Reshaping a nanobody against an AMED_5909 family protein

The target is an AMED_5909 family protein from Allokutzneria, possibly a single domain of it, and the binder is a nanobody of 117 residues.

Target sequence: MRVTTWSQAMGVRTLRDAHEAVRQLRPAPDAPLRDWRDFHERSAAVYTQVADVDRGHHHEALYWVNRDTERAHDFAQLIDRAIRGPR

Starting nanobody: QVQLAESGGGLVQPGGSLRLSCSASGGFSGINIVGWYRQAPGKQRELVASIDRGESGDTNYADSVKGRFTISRDNVEKRVYLEMNNLKPEDTAVYYCNAVGPRASYWGQGTQVTVSS

Modelled complex:
């Protein structure tokens, strides 16, 4: 299934479809830091939802939730330093 | 913890309309996507409509409700609505508001929608 929005991605029912949807919504490598933060936040939300729907892949989906949450936090820290500078 | 509250459910005749509302304690801070799900007796919960809280405001709908239902948010993003028009008996279900952020999914208690003559 082709997706162009995160709202569409929230409708996926399997880990396999979540991976495909997230891949289609990935920003370009040189996208702004805020786009990468937002990508990882929304990716984590997709995997959070899939963890409850695709029971056979529950632990795998949670792995991706945790990875994306960590990456979103990392980008948020980079944005914060870029705005405020080192402490 | 976010606490969600749904309202606007009820009994309506086929062809009628209802407007569901979802509010969140303290607003929707930290929430990326809000959705409406429904569950009829003996069936699995299904996505009805969803809206991204980012600047795009992108929406998505289940095929069974396209053209009849509209999801929206208010200007201050304290409420999310589901406008349901041309209701059919098949739309009878408990409707749940769902708010999803990076680490947690929150659900309301549900509001009953019954479409019957």

The site is mostly helical, taking in target residues T5 to R13, a stretch from E41 to D52, and V65 and T69. Numbering runs sequentially along each chain, with no antibody scheme. All structures and binding effects here are predictions and may be mistaken.

At the start, the binder's CDR1 meets target W6, M10, E41 and R42, CDR2 lies along T5 and S7 and forms a salt bridge with R42, and CDR3 reaches M10, E41, A45 and T69. Framework Y37 hydrogen-bonds to target Q49. Mutations are always in the binder, and each round is compared with the parent sequence, the best design so far.

Round 1 combines N32Y in CDR1 with V100P, P102T and S105N in CDR3. N32 hydrogen-bonds to target E41 and rests on R42, V100 touches M10 and A45, P102 meets E41 and T69, and S105 grazes T48 and Q49. Predicted affinity increases sharply, and this becomes the parent sequence. Y32 keeps the hydrogen bond and lies against both target E41 and R42, P100 extends to T48, T102 retains packing on T69, and N105 touches T48 and hydrogen-bonds to target D52. Broader packing and a stiffer loop may both help, but the credit cannot be divided.

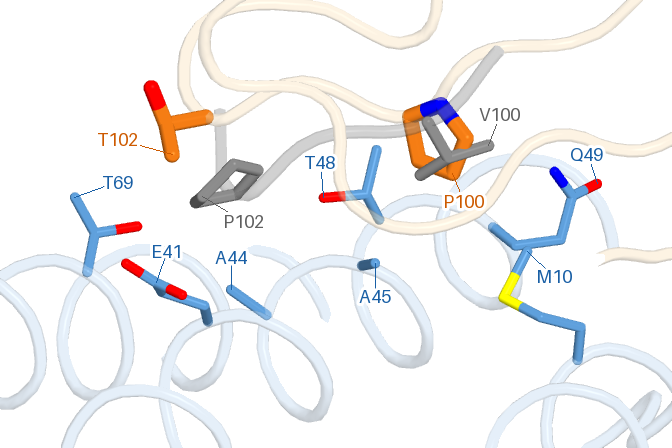
V100P and P102T near target M10, E41, A45, T48 and T69, with old side chains gray, new ones orange and target residues blue. Each close-up shows one of several predicted models, with close polar atoms joined by dashes; the discussion ignores those that don't recur across predictions.

Round 2 tries Y32R and N98R, replacing the ring on target E41 and R42 and a CDR3 hydrogen bond to Q49. Predicted affinity decreases. R32 forms salt bridges with target D38 and E41, and R98 with target D52, but R32 also sits near the positive R37 and R42. Repulsion there may offset the new pairings.

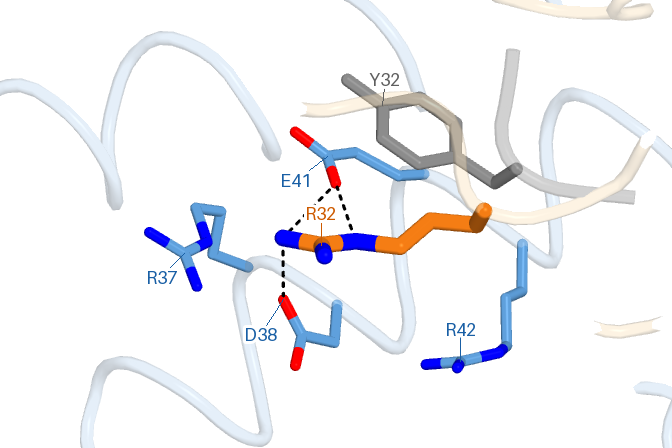
Y32R beside target R37, D38, E41 and R42.

Round 3 makes I33F and D58L. I33 nestles against target W6, M10 and R42, while D58 touches T5. Predicted affinity decreases steeply, and the model cannot place the binder reliably. Phenylalanine may be too large for the isoleucine's niche, though leucine could also be responsible.

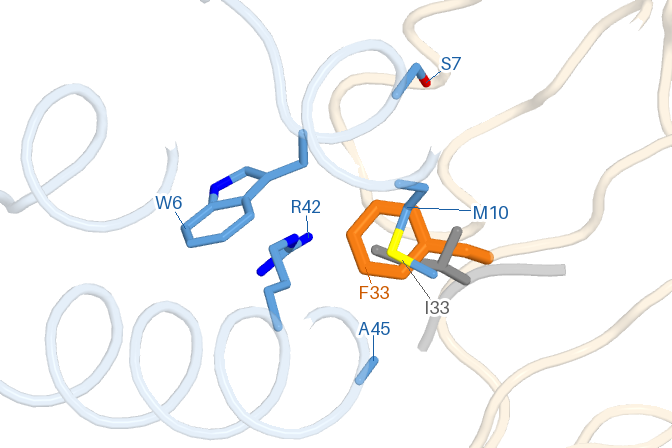
I33F among target W6, S7, M10, R42 and A45.

In round 4, N98S and T102L alter the residues contacting target Q49 and T69, respectively. The result is a large decrease in predicted affinity. L102 still packs against T69 and adds a backbone hydrogen bond, but S98 makes no lasting contact and binder Y37 also lets go of Q49. Losing that polar anchor is a plausible cause.

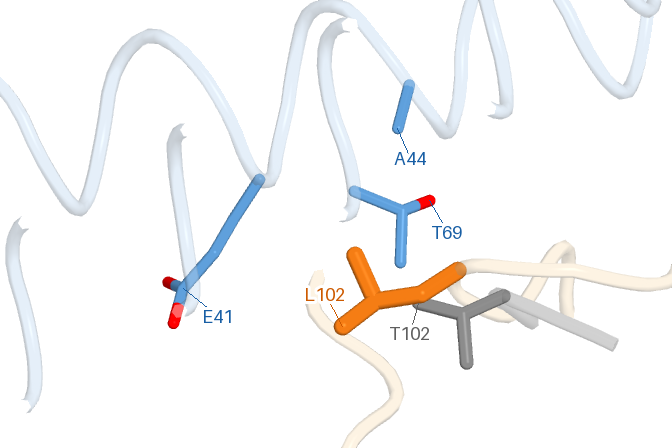
T102L near target E41, A44 and T69.

Round 5 pairs Y32L with D58R, changing the contacts with target E41 and R42 and with T5. Predicted affinity decreases greatly, with no dependable binding pose. Leucine lacks tyrosine's flat ring and hydroxyl, and arginine reverses the charge at 58; either could matter.

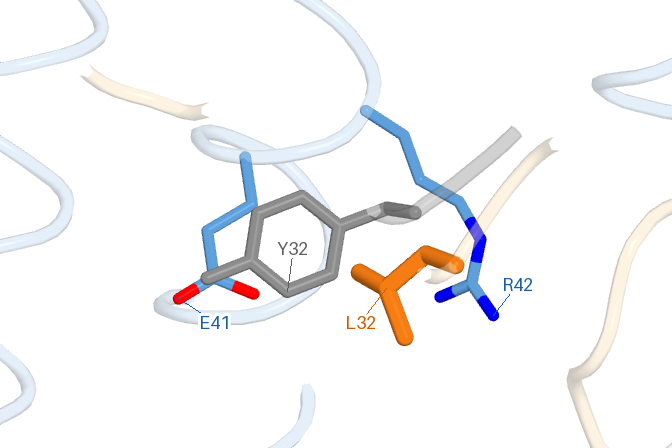
Y32L beside target E41 and R42.

Round 6 tests G54I alone, at a CDR2 glycine that only brushes target R42. Predicted affinity decreases markedly. Isoleucine hardly reaches R42 either, and the contacts do not explain the loss. The loop may need a backbone shape that glycine adopts easily.

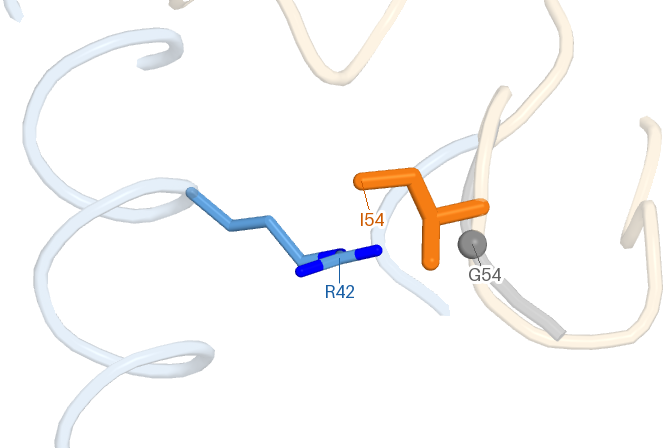
G54I near target R42.

Round 7 brings Y32I, D58E, T59I and P100N. Y32 covers target E41 and R42, D58 touches T5, T59 makes a backbone hydrogen bond to S7, and P100 spans M10, A45 and T48. There is a large decrease in predicted affinity. E58 still meets T5, but I32 loses the hydrogen bond, I59 disengages and N100 keeps only M10. The interface appears to thin in several places at once.

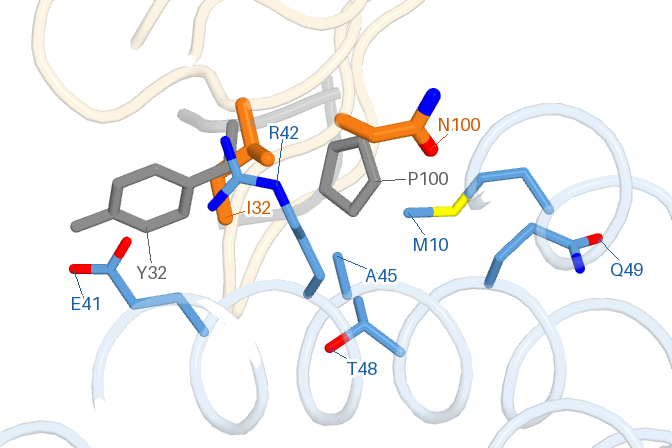
P100N and Y32I with target M10, E41, R42, A45 and T48.

Round 8 introduces I33P, S50V, P100K and N105Y. I33 and P100 flank target M10, S50 hydrogen-bonds to the backbone of S7, and N105 to target D52. Predicted affinity decreases heavily, and no convincing complex emerges. Valine cannot replace serine's hydroxyl, and lysine brings charge to a largely nonpolar patch, among other possible causes.

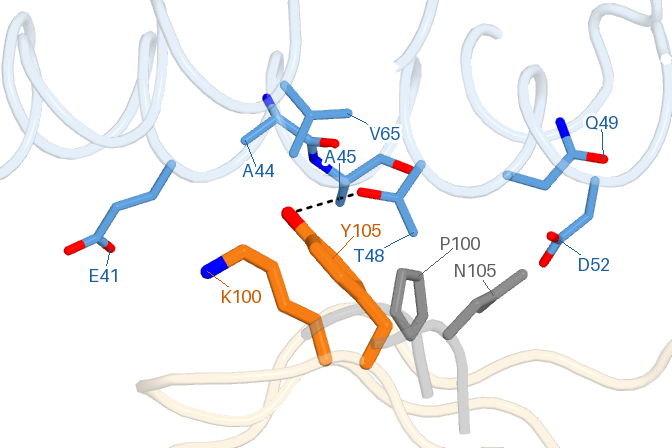
N105Y and P100K near target A45, T48, Q49 and D52.

Round 9 makes S50R and A104H, where the serine fits against target S7 and the alanine skims T48. Predicted affinity decreases substantially, leaving the binder's position uncertain. Both replacements are much larger, so crowding is a reasonable guess.

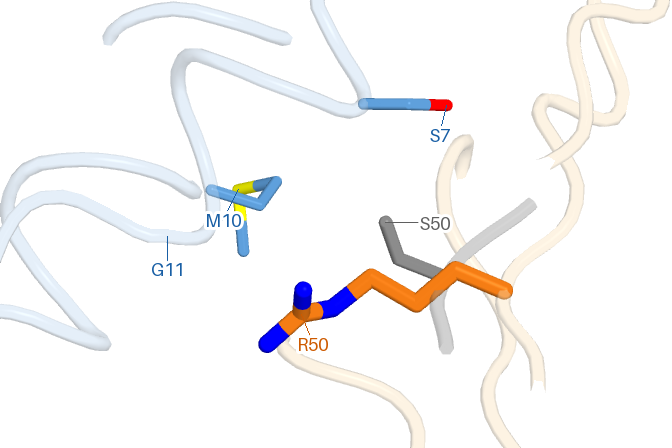
S50R near target S7, M10 and G11.

Round 10 revisits I33F and D58L, adding N98H and T102S. The original residues contact target W6, M10 and R42, then T5, Q49 and T69, respectively. Predicted affinity again decreases sharply, without a trustworthy pose. The CDR3 additions do not rescue the pair from round 3, and their own effects remain unknown.

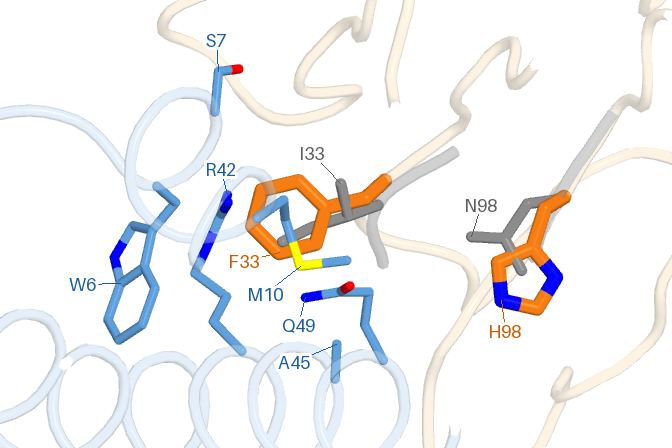
I33F and N98H with target W6, M10, R42 and Q49.

Round 11 changes only the tyrosine on target E41 and R42, with Y32H. The decrease in predicted affinity is large. Histidine keeps the hydrogen bond and both packing contacts and even reaches target D38, while binder L47 loses contact with M10. The local contacts offer little explanation, but a ring and a hydrogen bond are apparently not enough; tyrosine's size may matter.

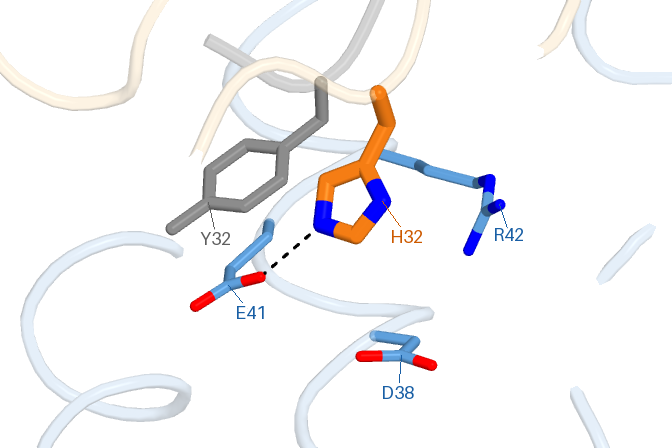
Y32H beside target D38, E41 and R42.

Round 12 makes G101T and A104G, at CDR3 positions that just graze target T48. Predicted affinity increases, and both mutations join the parent sequence. T101 makes a backbone hydrogen bond to T48, while G104 remains marginal. Together they may settle the loop against the helix, though neither is tested alone.

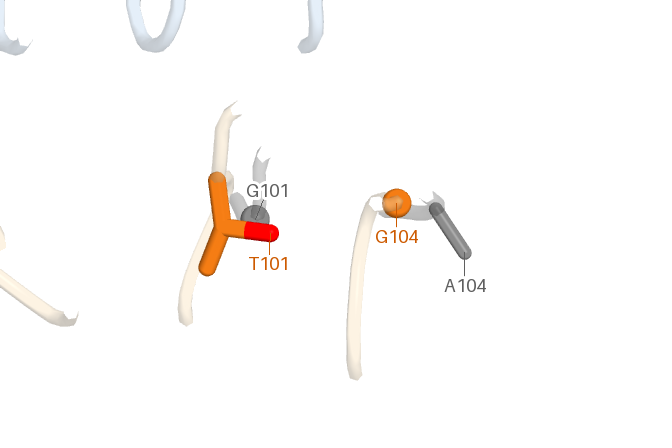
G101T and A104G, with no target residue near enough to draw.

Round 13 combines S50K and N105Y, replacing the hydrogen-bond partners of target S7 and D52. Predicted affinity decreases strongly, and the docking becomes unreliable. Both sites may suit short polar side chains better than long or bulky ones.

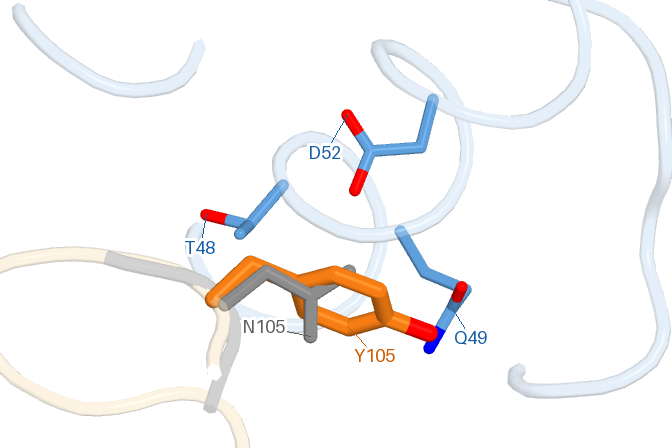
N105Y laid onto the parent sequence's pose, near target T48, Q49 and D52.

In round 14, Y32L and P100G change the residue on target E41 and R42 and the one across M10, A45 and T48. Predicted affinity decreases by a wide margin, and no clear pose is found. Besides losing tyrosine, the design gives up proline's packing and rigidity, which probably adds to the cost.

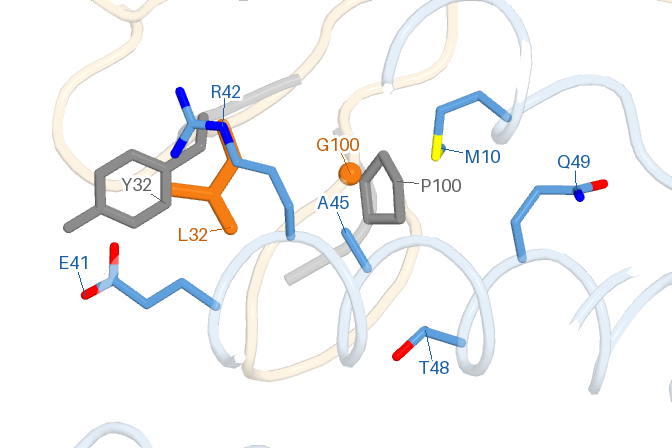
Y32L and P100G with target M10, E41, R42, A45 and T48.

Round 15 tries T101S and N105R. T101 hydrogen-bonds through the backbone to target T48, and N105 touches T48 and bonds to target D52. A large decrease in predicted affinity follows. R105 gains a salt bridge with that aspartate and a hydrogen bond to Q49, but leaves T48, which S101 now scarcely reaches. A close fit at T48 may be worth more than the charge pair.

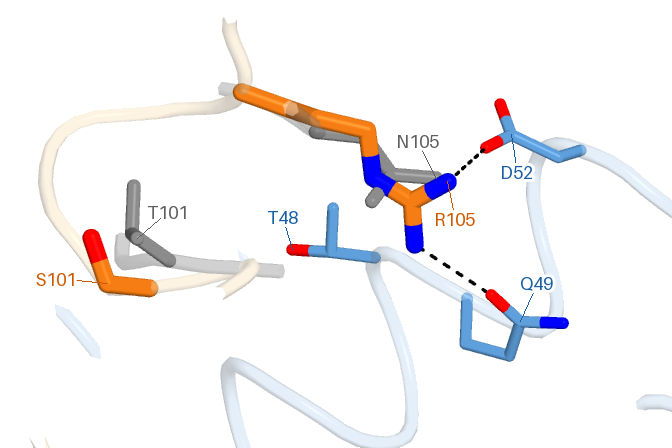
N105R and T101S near target T48, Q49 and D52.

Round 16 makes D52L and N98L. The binder's D52 forms the salt bridge with target R42, and N98 hydrogen-bonds to Q49. Predicted affinity decreases steeply, with no credible placement. Leucine can make neither interaction, and probably leaves those polar partners unsatisfied.

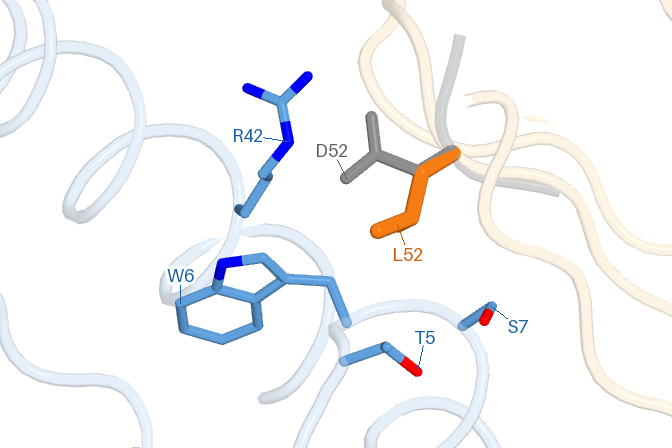
D52L laid onto the parent sequence's pose, near target T5, W6, S7 and R42.

Round 17 combines I33V, I51Y, D58S and T101D. I33 rests on target M10 and R42, I51 brushes S7, D58 meets T5, and T101 bonds to T48. Predicted affinity decreases greatly, and the pose is unresolved. Reduced packing at 33 or disruption of the nanobody's core at 51 could contribute, but nothing separates them.

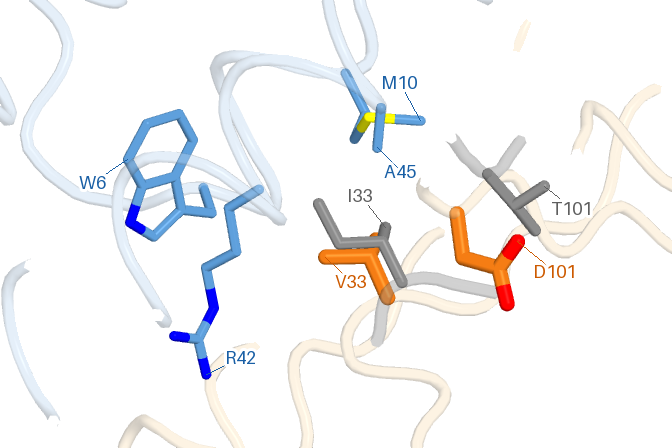
I33V and T101D with target W6, M10, R42 and A45.

Round 18 makes Y32L, G54K, P100L and T102K. Y32 contacts target E41 and R42, G54 skims R42, P100 covers M10, A45 and T48, and T102 touches T69. Predicted affinity decreases markedly, again without a reliable complex. Lysine near target R42 may add repulsion to the loss of the tyrosine and proline.

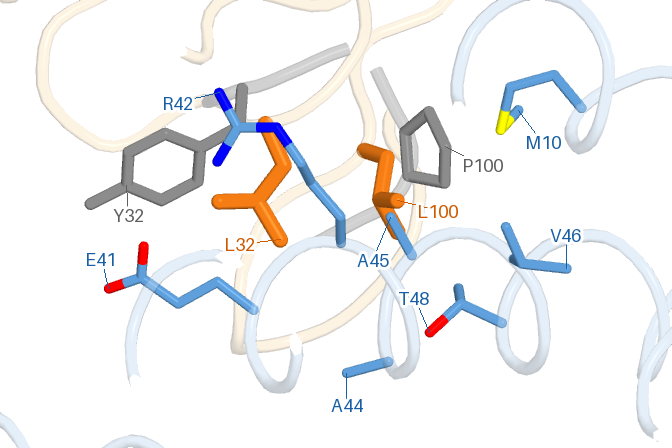
P100L and Y32L laid onto the parent sequence's pose, near target M10, E41, R42, A45 and T48.

Round 19 tests R53L, at a CDR2 arginine with no persistent target contact. Predicted affinity increases, and the mutation is kept. L53 only grazes target R42, so new packing explains little. Removing a positive charge near that arginine may be the benefit.

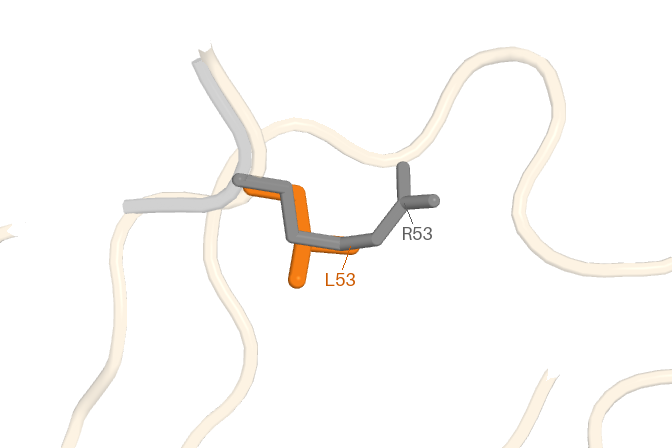
R53L, with no target residue near enough to draw.

The best design carries N32Y, R53L, V100P, G101T, P102T, A104G and S105N. Its predicted affinity is far above the starting nanobody's, and its interface is modelled with confidence.

Final sequence: QVQLAESGGGLVQPGGSLRLSCSASGGFSGIYIVGWYRQAPGKQRELVASIDLGESGDTNYADSVKGRFTISRDNVEKRVYLEMNNLKPEDTAVYYCNAPTTRGNYWGQGTQVTVSS

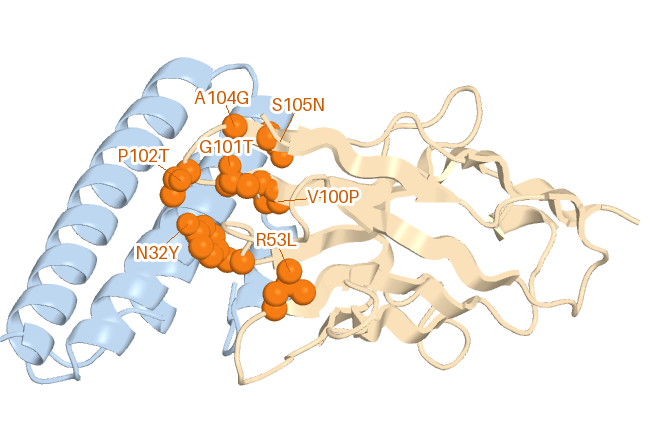
The final complex, with the target pale blue, the binder pale orange and side chains that differ from the start as orange spheres.

The predictions favor compact nonpolar side chains around target M10, supplied by binder I33, L47 and P100. Over target E41 and R42 they favor tyrosine at 32, although its hydrogen bond is absent from the final model, along with an aspartate at binder 52, leucine in place of arginine at 53, and glycine at 54. Short polar residues appear to suit the rest: binder S50, D58, T59 and N60 along target T5 to Q8, N98 beside framework Y37 at target Q49, T101 and N105 at target T48 and D52, and T102 at target T69.

The predictions argue against bulk at binder 33, 50 and 54, nonpolar replacements for the polar anchors, extra positive charge near target R42, and trading close packing for salt bridges. Most of these preferences rest on combined mutations; only those at 32, 53 and 54 are tested singly.